The target is a DUF2577 domain-containing protein from Oscillospiraceae.

Target sequence: MSRWAVEMAEALRGDGSGGADGSWRFATVNTASPLTIKAHDQVISKYLYKSASLSLQAGDEVLVYETGVAFYIIAKVVPV

Starting antibody Fv, numbered sequentially along each chain: VH: QVQLQQSDAELVKPGASVKISCKASGYTLTSDFIHWAKQKPEQGLEWIGYINISNGRTKYNEKFKGKATLTADKSSSTAYMQLNSLTSEDSAVYFCKRYYRDHWGQGTTLTVSS VL: DIQMTQSPASLSVSVGETVTITCRASENIYNFLAWYQQKQGKSPQLLVYAAKKLDDGVPSRFSGSGSGTQYSLKINSLQSEDFGSYYCQHHGGTTLTFGGGTRLEIK

The predicted pose of the binder on its target:
């Protein structure tokens, strides 16, 4: 199992108190190269990770899991 | 400009408790993670834990469970760390830090002396 | 938990020399590694994150490298302002672990 997947699983599990330590939020891709996102009117550029297969462009809406150590881009979301 | 202002140095007796504060200015601390670290004189850094400001949840380094308690007050944009049952081993400089920006507090020196 | 073993613990060097500091992780940390500089009496400052990405404003004489369990910070052509302490840090999942530090002193 990749370390990214292990780290994500640990982040979602939390400290055993019945919930994950982090916060779920939506964000907008600000730039694609270098990859940055905009959340809470802030541009986030450090400790930002995504699935290797996920292809992102500026303006994409993404589901993000924010922990105390990293932002994990989980999925691109589109209206259907 | 964002700053994290920590409370002043503390001189305390063994067995006491202390509460160190970390106040954000130039930014409202409403949806962030605040980390705490310990540094003994002429020694390395140890991570203590963090608090998620949005939901109050904490994560601790196993070494510091029972020693440190992290809390926060959104209305005052202040994070706190309480250290209990102090011994000389707790004498150190303690830092707070925002998680996704390289913004550190200036450090708070704690001296535990009989 | 992941252990970070940093070496050397201290190093005496002259201005203009090239320095390499290493960190070994107890298991693969997939480049979730940062390097910090701390000058005496100051808070730490981020140099490198994600193993090799330089933080804004960090001089290009600093470079991070490595993968898996072995990581390095290299300082080319050391300057007088580079003396101080250096720490690696694993930053993944919900935990952080610092290396033991390297004190870089004037020879």
């Amino acid at each position: 199992m990749s370390r990214w997947a292990v780290e994500m699983a640990e982040a979602l599990r939390g400290d055993g108190s019945g919930g994950a330590d982090g916060s779920w939020r939506f964000a907008t891709v600000n730039t694609a190269s270098p990859l940055t996102i905009k959340a809470h009117d802030q541009v986030i550029s450090k400790y930002l990770y995504k699935s290797a297969s996920l292809s992102l462009q500026a303006g994409d809406e993404v589901l993000v899991y924010e922990t105390g150590v990293a932002f994990y881009i989980i999925a691109k979301v589109v209206p259907v | 400009q964002v700053q994290l202002q920590q409370s002043d140095a503390e001189l305390v007796k063994p067995g006491a408790s202390v509460k160190i504060s970390c106040k954000a200015s130039g930014y409202t601390l409403t949806s962030d993670f605040i980390h705490w670290a310990k540094q003994k004189p002429e020694q390395g850094l140890e991570w203590i834990g963090y608090i998620n400001i949005s939901n109050g949840r904490t994560k601790y380094n196993e070494k510091f469970k029972g020693k440190a308690t992290l809390t926060a007050d959104k209305s005052s944009s202040t994070a706190y760390m309480q250290l209990n049952s102090l011994t000389s081993e707790d004498s150190a400089v303690y830092f707070c830090k925002r998680y996704y920006r390289d913004h550190w507090g200036q450090g708070t020196t704690l001296t535990v002396s009989s | 938990d992941i252990q970070m073993t940093q070496s050397p613990a201290s190093l005496s060097v002259s201005v203009g020399e090239t320095v390499t500091i290493t960190c070994r992780a107890s298991e693969n940390i997939y480049n979730f590694l940062a390097w910090y500089q701390q000058k005496q009496g100051k808070s730490p400052q981020l140099l490198v994150y994600a193993a090799k990405k330089l933080d804004d404003g960090v001089p290009s004489r600093f470079s991070g490298s490595g993968s898996g369990t072995q990581y390095s910070l290299k300082i080319n052509s050391l300057q007088s302002e580079d003396f101080g302490s250096y720490y690696c840090q694993h930053h993944g999942g919900t935990t952080l672990t610092f290396g033991g530090g390297t004190r870089l002193e004037i020879k």

All structures and binding effects here are computed, and none has been tested experimentally.

Q: In the first round, do heavy R101Y and light L96T make predicted binding tighter, looser or the same?

A: About the same, so neither is kept. In CDR-H3, Y101 hydrogen-bonds to the target's V43 backbone just as arginine does. In CDR-L3, the smaller threonine takes over leucine's contact with target V69.

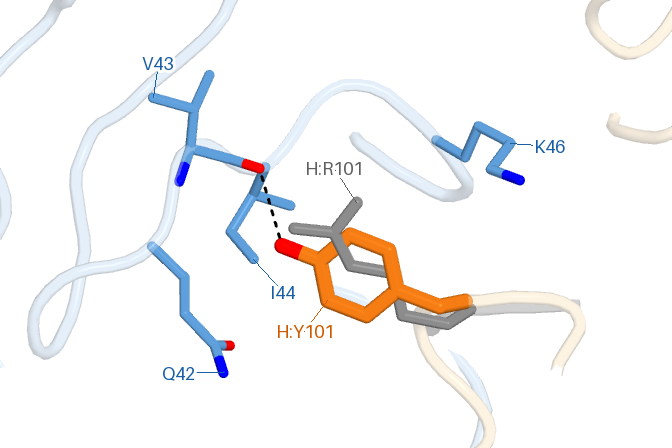
Heavy R101Y near target V43 and K46, with old side chains gray, new ones orange and target residues blue in the close-ups. These views use one predicted model apiece and draw its polar contacts as dashes; some don't hold up in repeat predictions, and the text doesn't count them.

Q: Do heavy Y27K and light F32I improve the modelled fit?

A: No, predicted binding is essentially unchanged, and both are dropped. Heavy position 27, in CDR-H1, only grazes the target either way. In CDR-L1, isoleucine retains phenylalanine's contact with target Y49 but loses W4, suggesting that the W4 contact is dispensable.

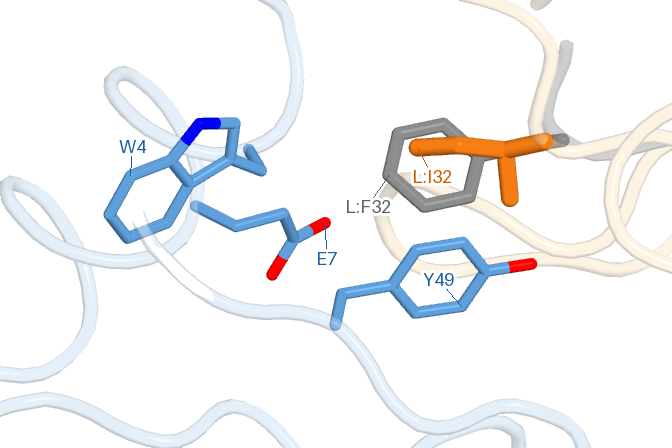
Light F32I with target W4, E7 and Y49.

Q: How do heavy Y99E and light H91I affect predicted affinity?

A: It decreases, and no reliable bound structure emerges. Heavy Y99 in CDR-H3 normally rests against target G68 and V69, and light H91 in CDR-L3 against target Y47. Burying a charge on that largely nonpolar surface is plausibly costly, though either swap could be responsible.

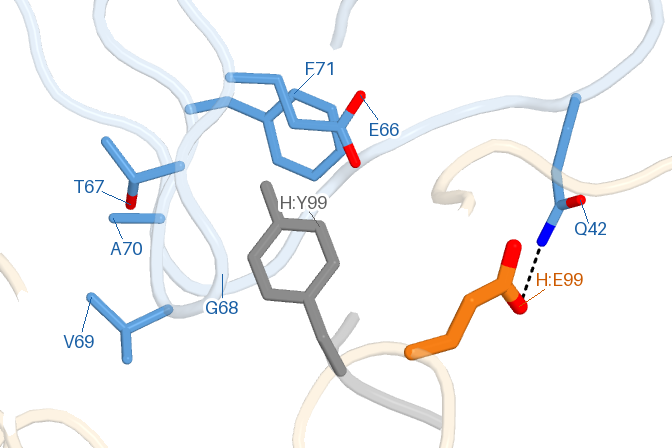
Heavy Y99E with target G68, V69 and F71.

Q: Is predicted binding lost with heavy Y99F and light Y30L, A34D and Y49Q?

A: No, it is preserved, but the starting sequence remains the working design. Heavy F99 spreads beyond target G68 and V69 to Y47, E66, A70 and F71. In CDR-L1, L30 trades target S2 and R3 for W4, while D34, like alanine, only brushes target Y47. Light framework Q49 retains tyrosine's contacts with target K46 and Y47.

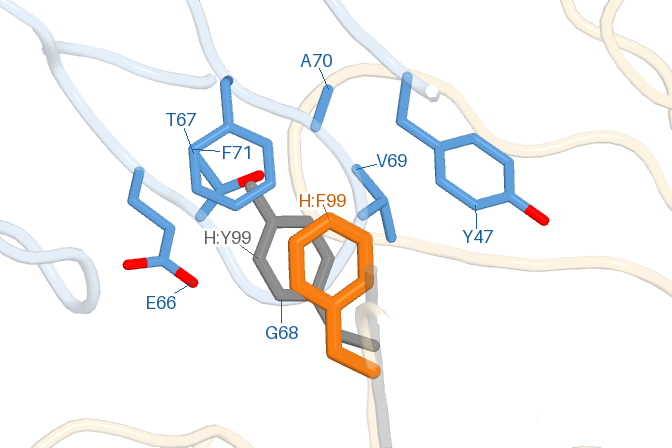
Heavy Y99F with target Y47, V69 and F71.

Q: Do heavy F33Y and Y99L reduce predicted affinity?

A: No, they raise it, and both enter the working design. In CDR-H1, Y33 still lies against target E66, T67 and G68, and its added hydroxyl hydrogen-bonds to E66. L99 keeps G68 and V69 and reaches Y47 and F71, a patch suited to a nonpolar side chain. The binder also shifts, gaining a salt bridge from heavy K59 to target D21, so the benefit has several possible sources.

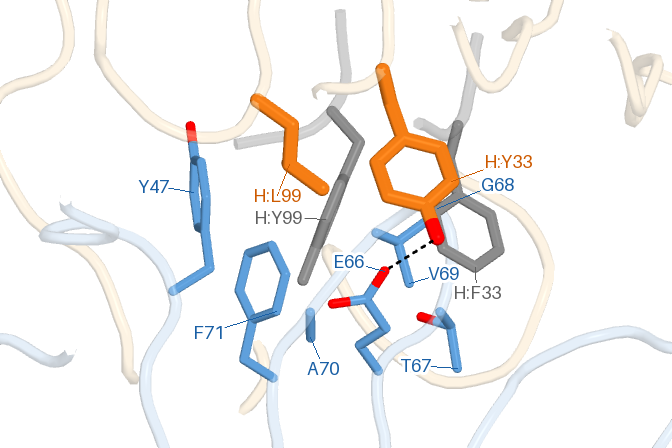
Heavy Y99L and F33Y with target Y47, E66, V69 and F71.

Q: What is the verdict on heavy Y50N with light Y30G?

A: Predicted binding is looser, with no dependable placement on the target. The working design's heavy Y50, in CDR-H2, covers target G68, and its light Y30 touches target V6. Both swaps remove a large ring, which may leave too little surface for packing.

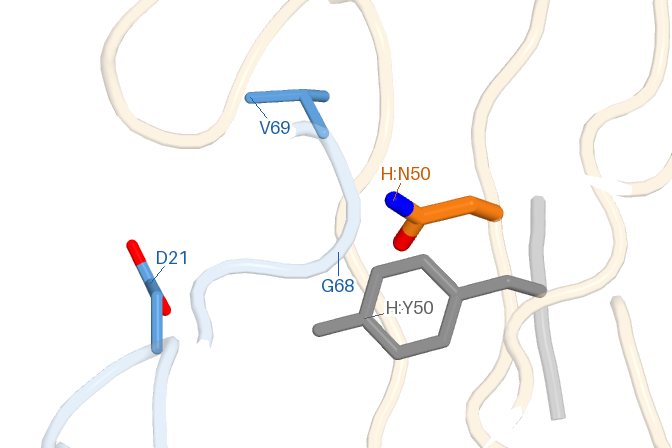
Heavy Y50N with target D21, G68 and V69.

Q: Do heavy L99F and Y100K improve the modelled fit?

A: No, predicted binding worsens. F99 retains leucine's partners. Next to it in CDR-H3, lysine loses tyrosine's packing on target Q42 and I44 and its backbone hydrogen bond to S45. It keeps F71 and forms a salt bridge with E66, but sits near the target's positive R25. Repulsion and lost packing may outweigh the new bridge.

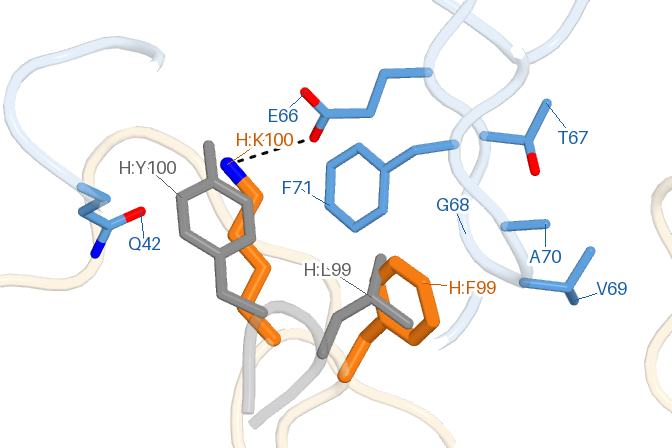
Heavy L99F and Y100K with target Q42, E66 and F71.

Q: What do heavy Y50F and light F32R do to predicted affinity?

A: It increases, and both are carried forward. Without the hydroxyl, heavy F50 keeps target G68 and adds nonpolar V69. Light R32 retains target E7 and Y49 while giving up Y72. Its positive charge may suit acidic E7, although no salt bridge appears and neither swap is tested alone.

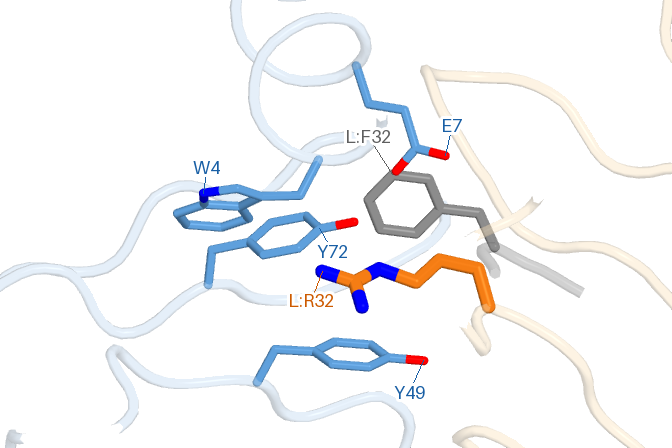
Light F32R with target E7, Y49 and Y72.

Q: Is predicted binding lost with heavy Y100I and light H91N?

A: Yes, it declines. Heavy I100 still meets target Q42, I44 and F71, but the backbone bond to S45 disappears. Light N91 keeps target Y47 and bonds to the V69 backbone, yet loses histidine's packing and hydrogen bond with target Y49. Losses at either position could explain the decline.

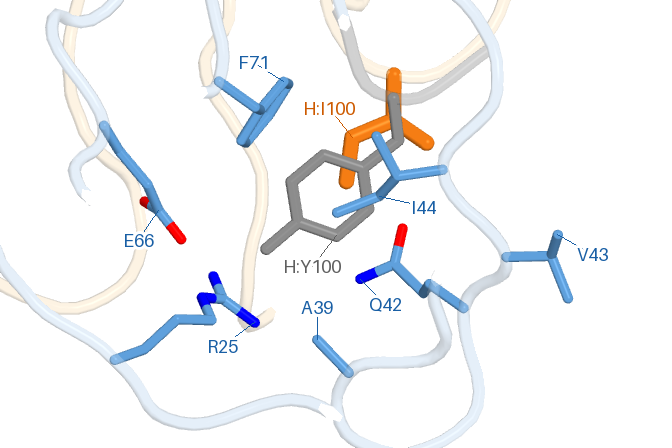
Heavy Y100I with target Q42, I44 and F71.

Q: Do heavy Y100H and light R32F reduce predicted affinity?

A: Yes, sharply, and the complex cannot be modelled with confidence. Light F32 is the starting residue, already tolerated beside target Y49, so suspicion falls more on heavy H100. Its smaller, more polar ring may be a poor substitute against target I44 and F71.

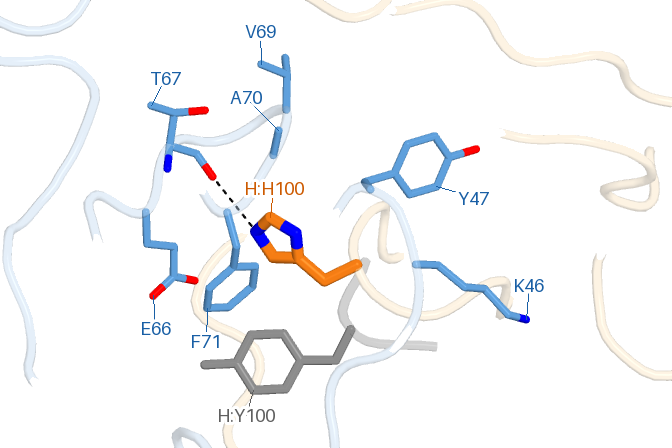
Heavy Y100H with target Y47, E66 and F71.

Q: With heavy L99N and light R32W, is predicted binding tighter, looser or the same?

A: Much looser, again without a trustworthy structure. Asparagine brings a polar amide where leucine meets target Y47, V69 and F71, echoing the earlier glutamate at this position. Tryptophan may also be too bulky for arginine's place beside target E7 and Y49.

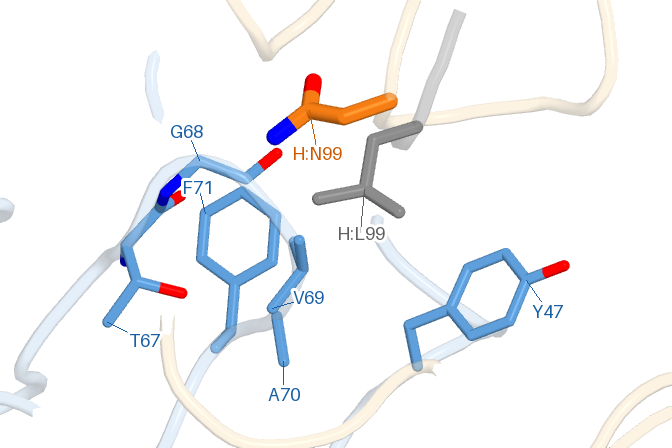
Heavy L99N with target Y47, V69 and F71.

Q: Do heavy T28P and T30D with light Y30D and A34S improve the modelled fit?

A: No, predicted binding worsens. In CDR-H1, P28 and D30 engage target Q42, which the threonines only skim. Light D30 stays against target R3 and bonds to its backbone, while light S34 gains a hydrogen bond to target Y47. However, heavy Y33 loses its bond to target E66, and heavy F50 and L99 leave G68. These losses may matter more than the gains.

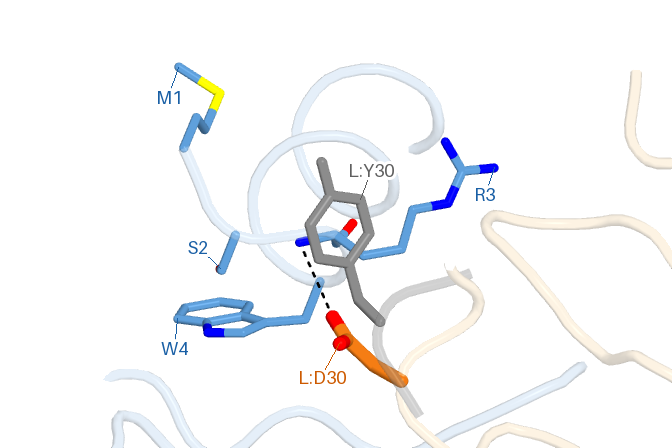
Light Y30D with target S2, R3 and W4.

Q: How does predicted affinity respond to heavy L29F, Y100I and R101D with light G93S?

A: It increases, and all four swaps join the working design. In CDR-L3, serine keeps glycine's backbone bond to target T67 and adds packing and a hydrogen bond with E10. Heavy I100 holds target Q42, I44 and F71 without the S45 bond, so isoleucine is workable in this combination.

Heavy D101, like arginine, hardly contacts the target, though its charge may better suit nearby target K46. Position 29 in CDR-H1 has no steady contact before or after, but neighbouring T28 gains hydrogen bonds to target D41. No single swap can take the credit.

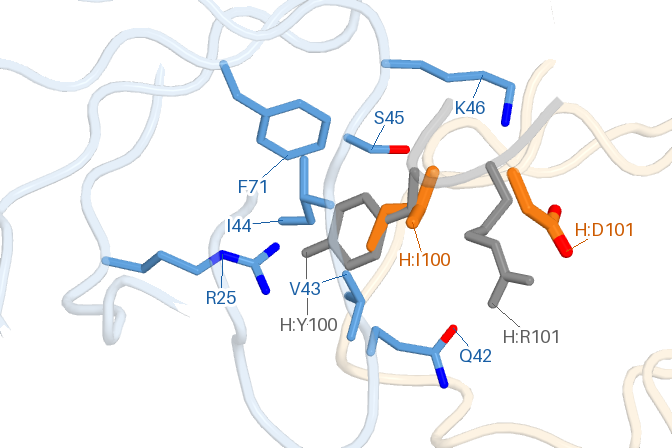
Heavy Y100I and R101D with target I44, K46 and F71.

Q: Is predicted binding lost with heavy S31T and light G92L?

A: No, it holds about level, and neither is adopted. In CDR-H1, threonine keeps serine's backbone bond to target R25 and adds contact with H40. In CDR-L3, leucine only grazes the target, as glycine does. Contacts gained and lost elsewhere may cancel out.

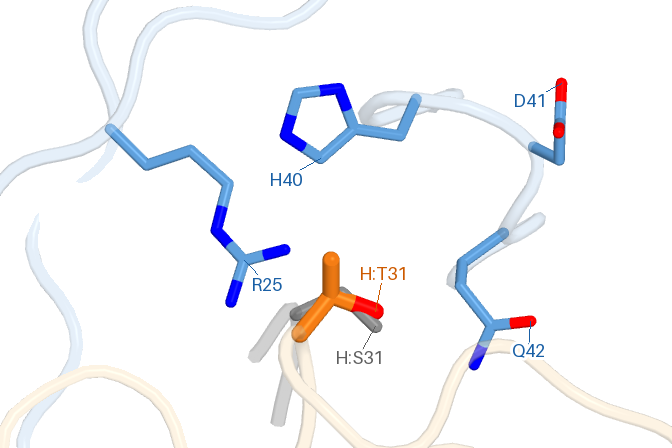
Heavy S31T with target R25 and H40.

Q: Do heavy Y27R, F50M and D102E with light Y49T reduce predicted affinity?

A: Yes, they reduce it. Heavy R27 moves from target Q42 to D41, M50 stays on G68, and E102 in CDR-H3 keeps aspartate's hydrogen bond to Y47 while adding K46. The shorter light T49 loses target K46. Bonds from heavy T28 to target D41 and heavy Y33 to target E66 also vanish, possibly contributing to the decline.

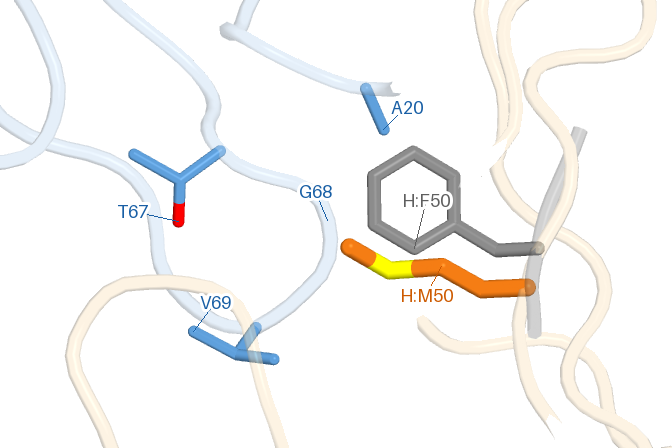
Heavy F50M with target T67, G68 and V69.

Q: What is the verdict on heavy Y33H and D102A with light G92Y and T95N?

A: Predicted binding is looser. Heavy H33 trades tyrosine's hydrogen bond to target E66 for one to the T67 backbone, and A102 cannot hydrogen-bond to target Y47 as aspartate does. In CDR-L3, Y92 gains a bond to target E10, while N95 loses threonine's faint contact with V69. The new bonds apparently fail to compensate.

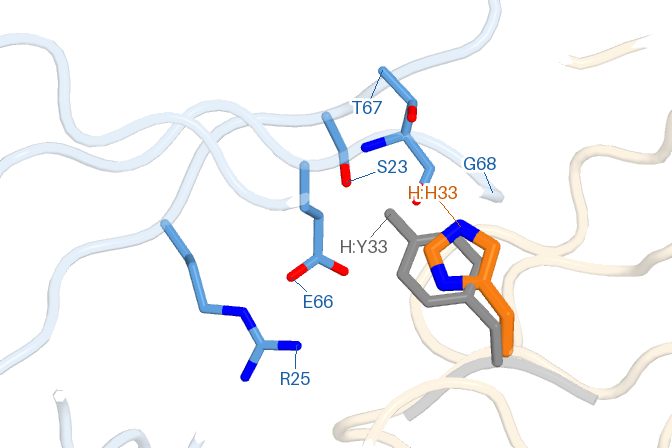
Heavy Y33H with target E66, T67 and G68.

The best design overall carries heavy L29F, F33Y, Y50F, Y99L, Y100I and R101D with light F32R and G93S. It is predicted to bind far better than the start, with a confidently modelled interface.

Final sequence: VH: QVQLQQSDAELVKPGASVKISCKASGYTFTSDYIHWAKQKPEQGLEWIGFINISNGRTKYNEKFKGKATLTADKSSSTAYMQLNSLTSEDSAVYFCKRLIDDHWGQGTTLTVSS VL: DIQMTQSPASLSVSVGETVTITCRASENIYNRLAWYQQKQGKSPQLLVYAAKKLDDGVPSRFSGSGSGTQYSLKINSLQSEDFGSYYCQHHGSTTLTFGGGTRLEIK

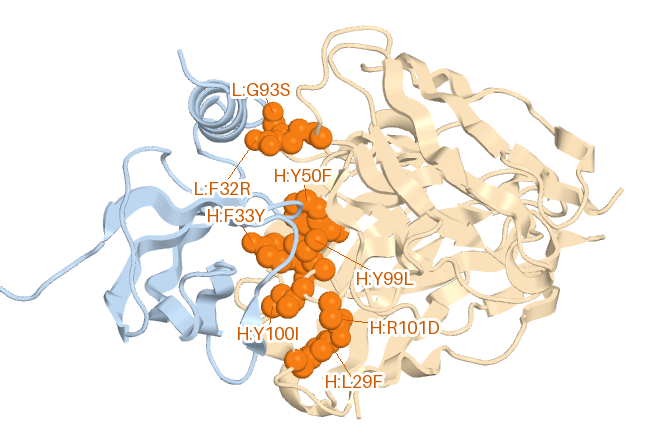
The final complex, with the target pale blue, the binder pale orange and side chains changed from the start as orange spheres.

The predictions favor hydrophobic side chains at the centre of the interface: leucine at heavy 99 against target Y47, G68, V69 and F71, isoleucine or tyrosine at heavy 100 against I44 and F71, and phenylalanine at heavy 50 over G68.

Around these, they favor well-placed hydrogen bonds: heavy Y33 to target E66, heavy T28 to D41, heavy D102 to Y47 and light S93 to E10. Light R32 sits by target E7 and Y49, and light H91 against target Y47. Salt bridges join heavy K59 to target D21 and light D55 to target K46.

Although every swap is judged alongside others, the predictions argue against glutamate or asparagine at heavy 99, lysine or histidine at heavy 100, and giving up the ring at heavy 50 or light 91. They also discourage gaining peripheral contacts at the cost of the bond to target E66.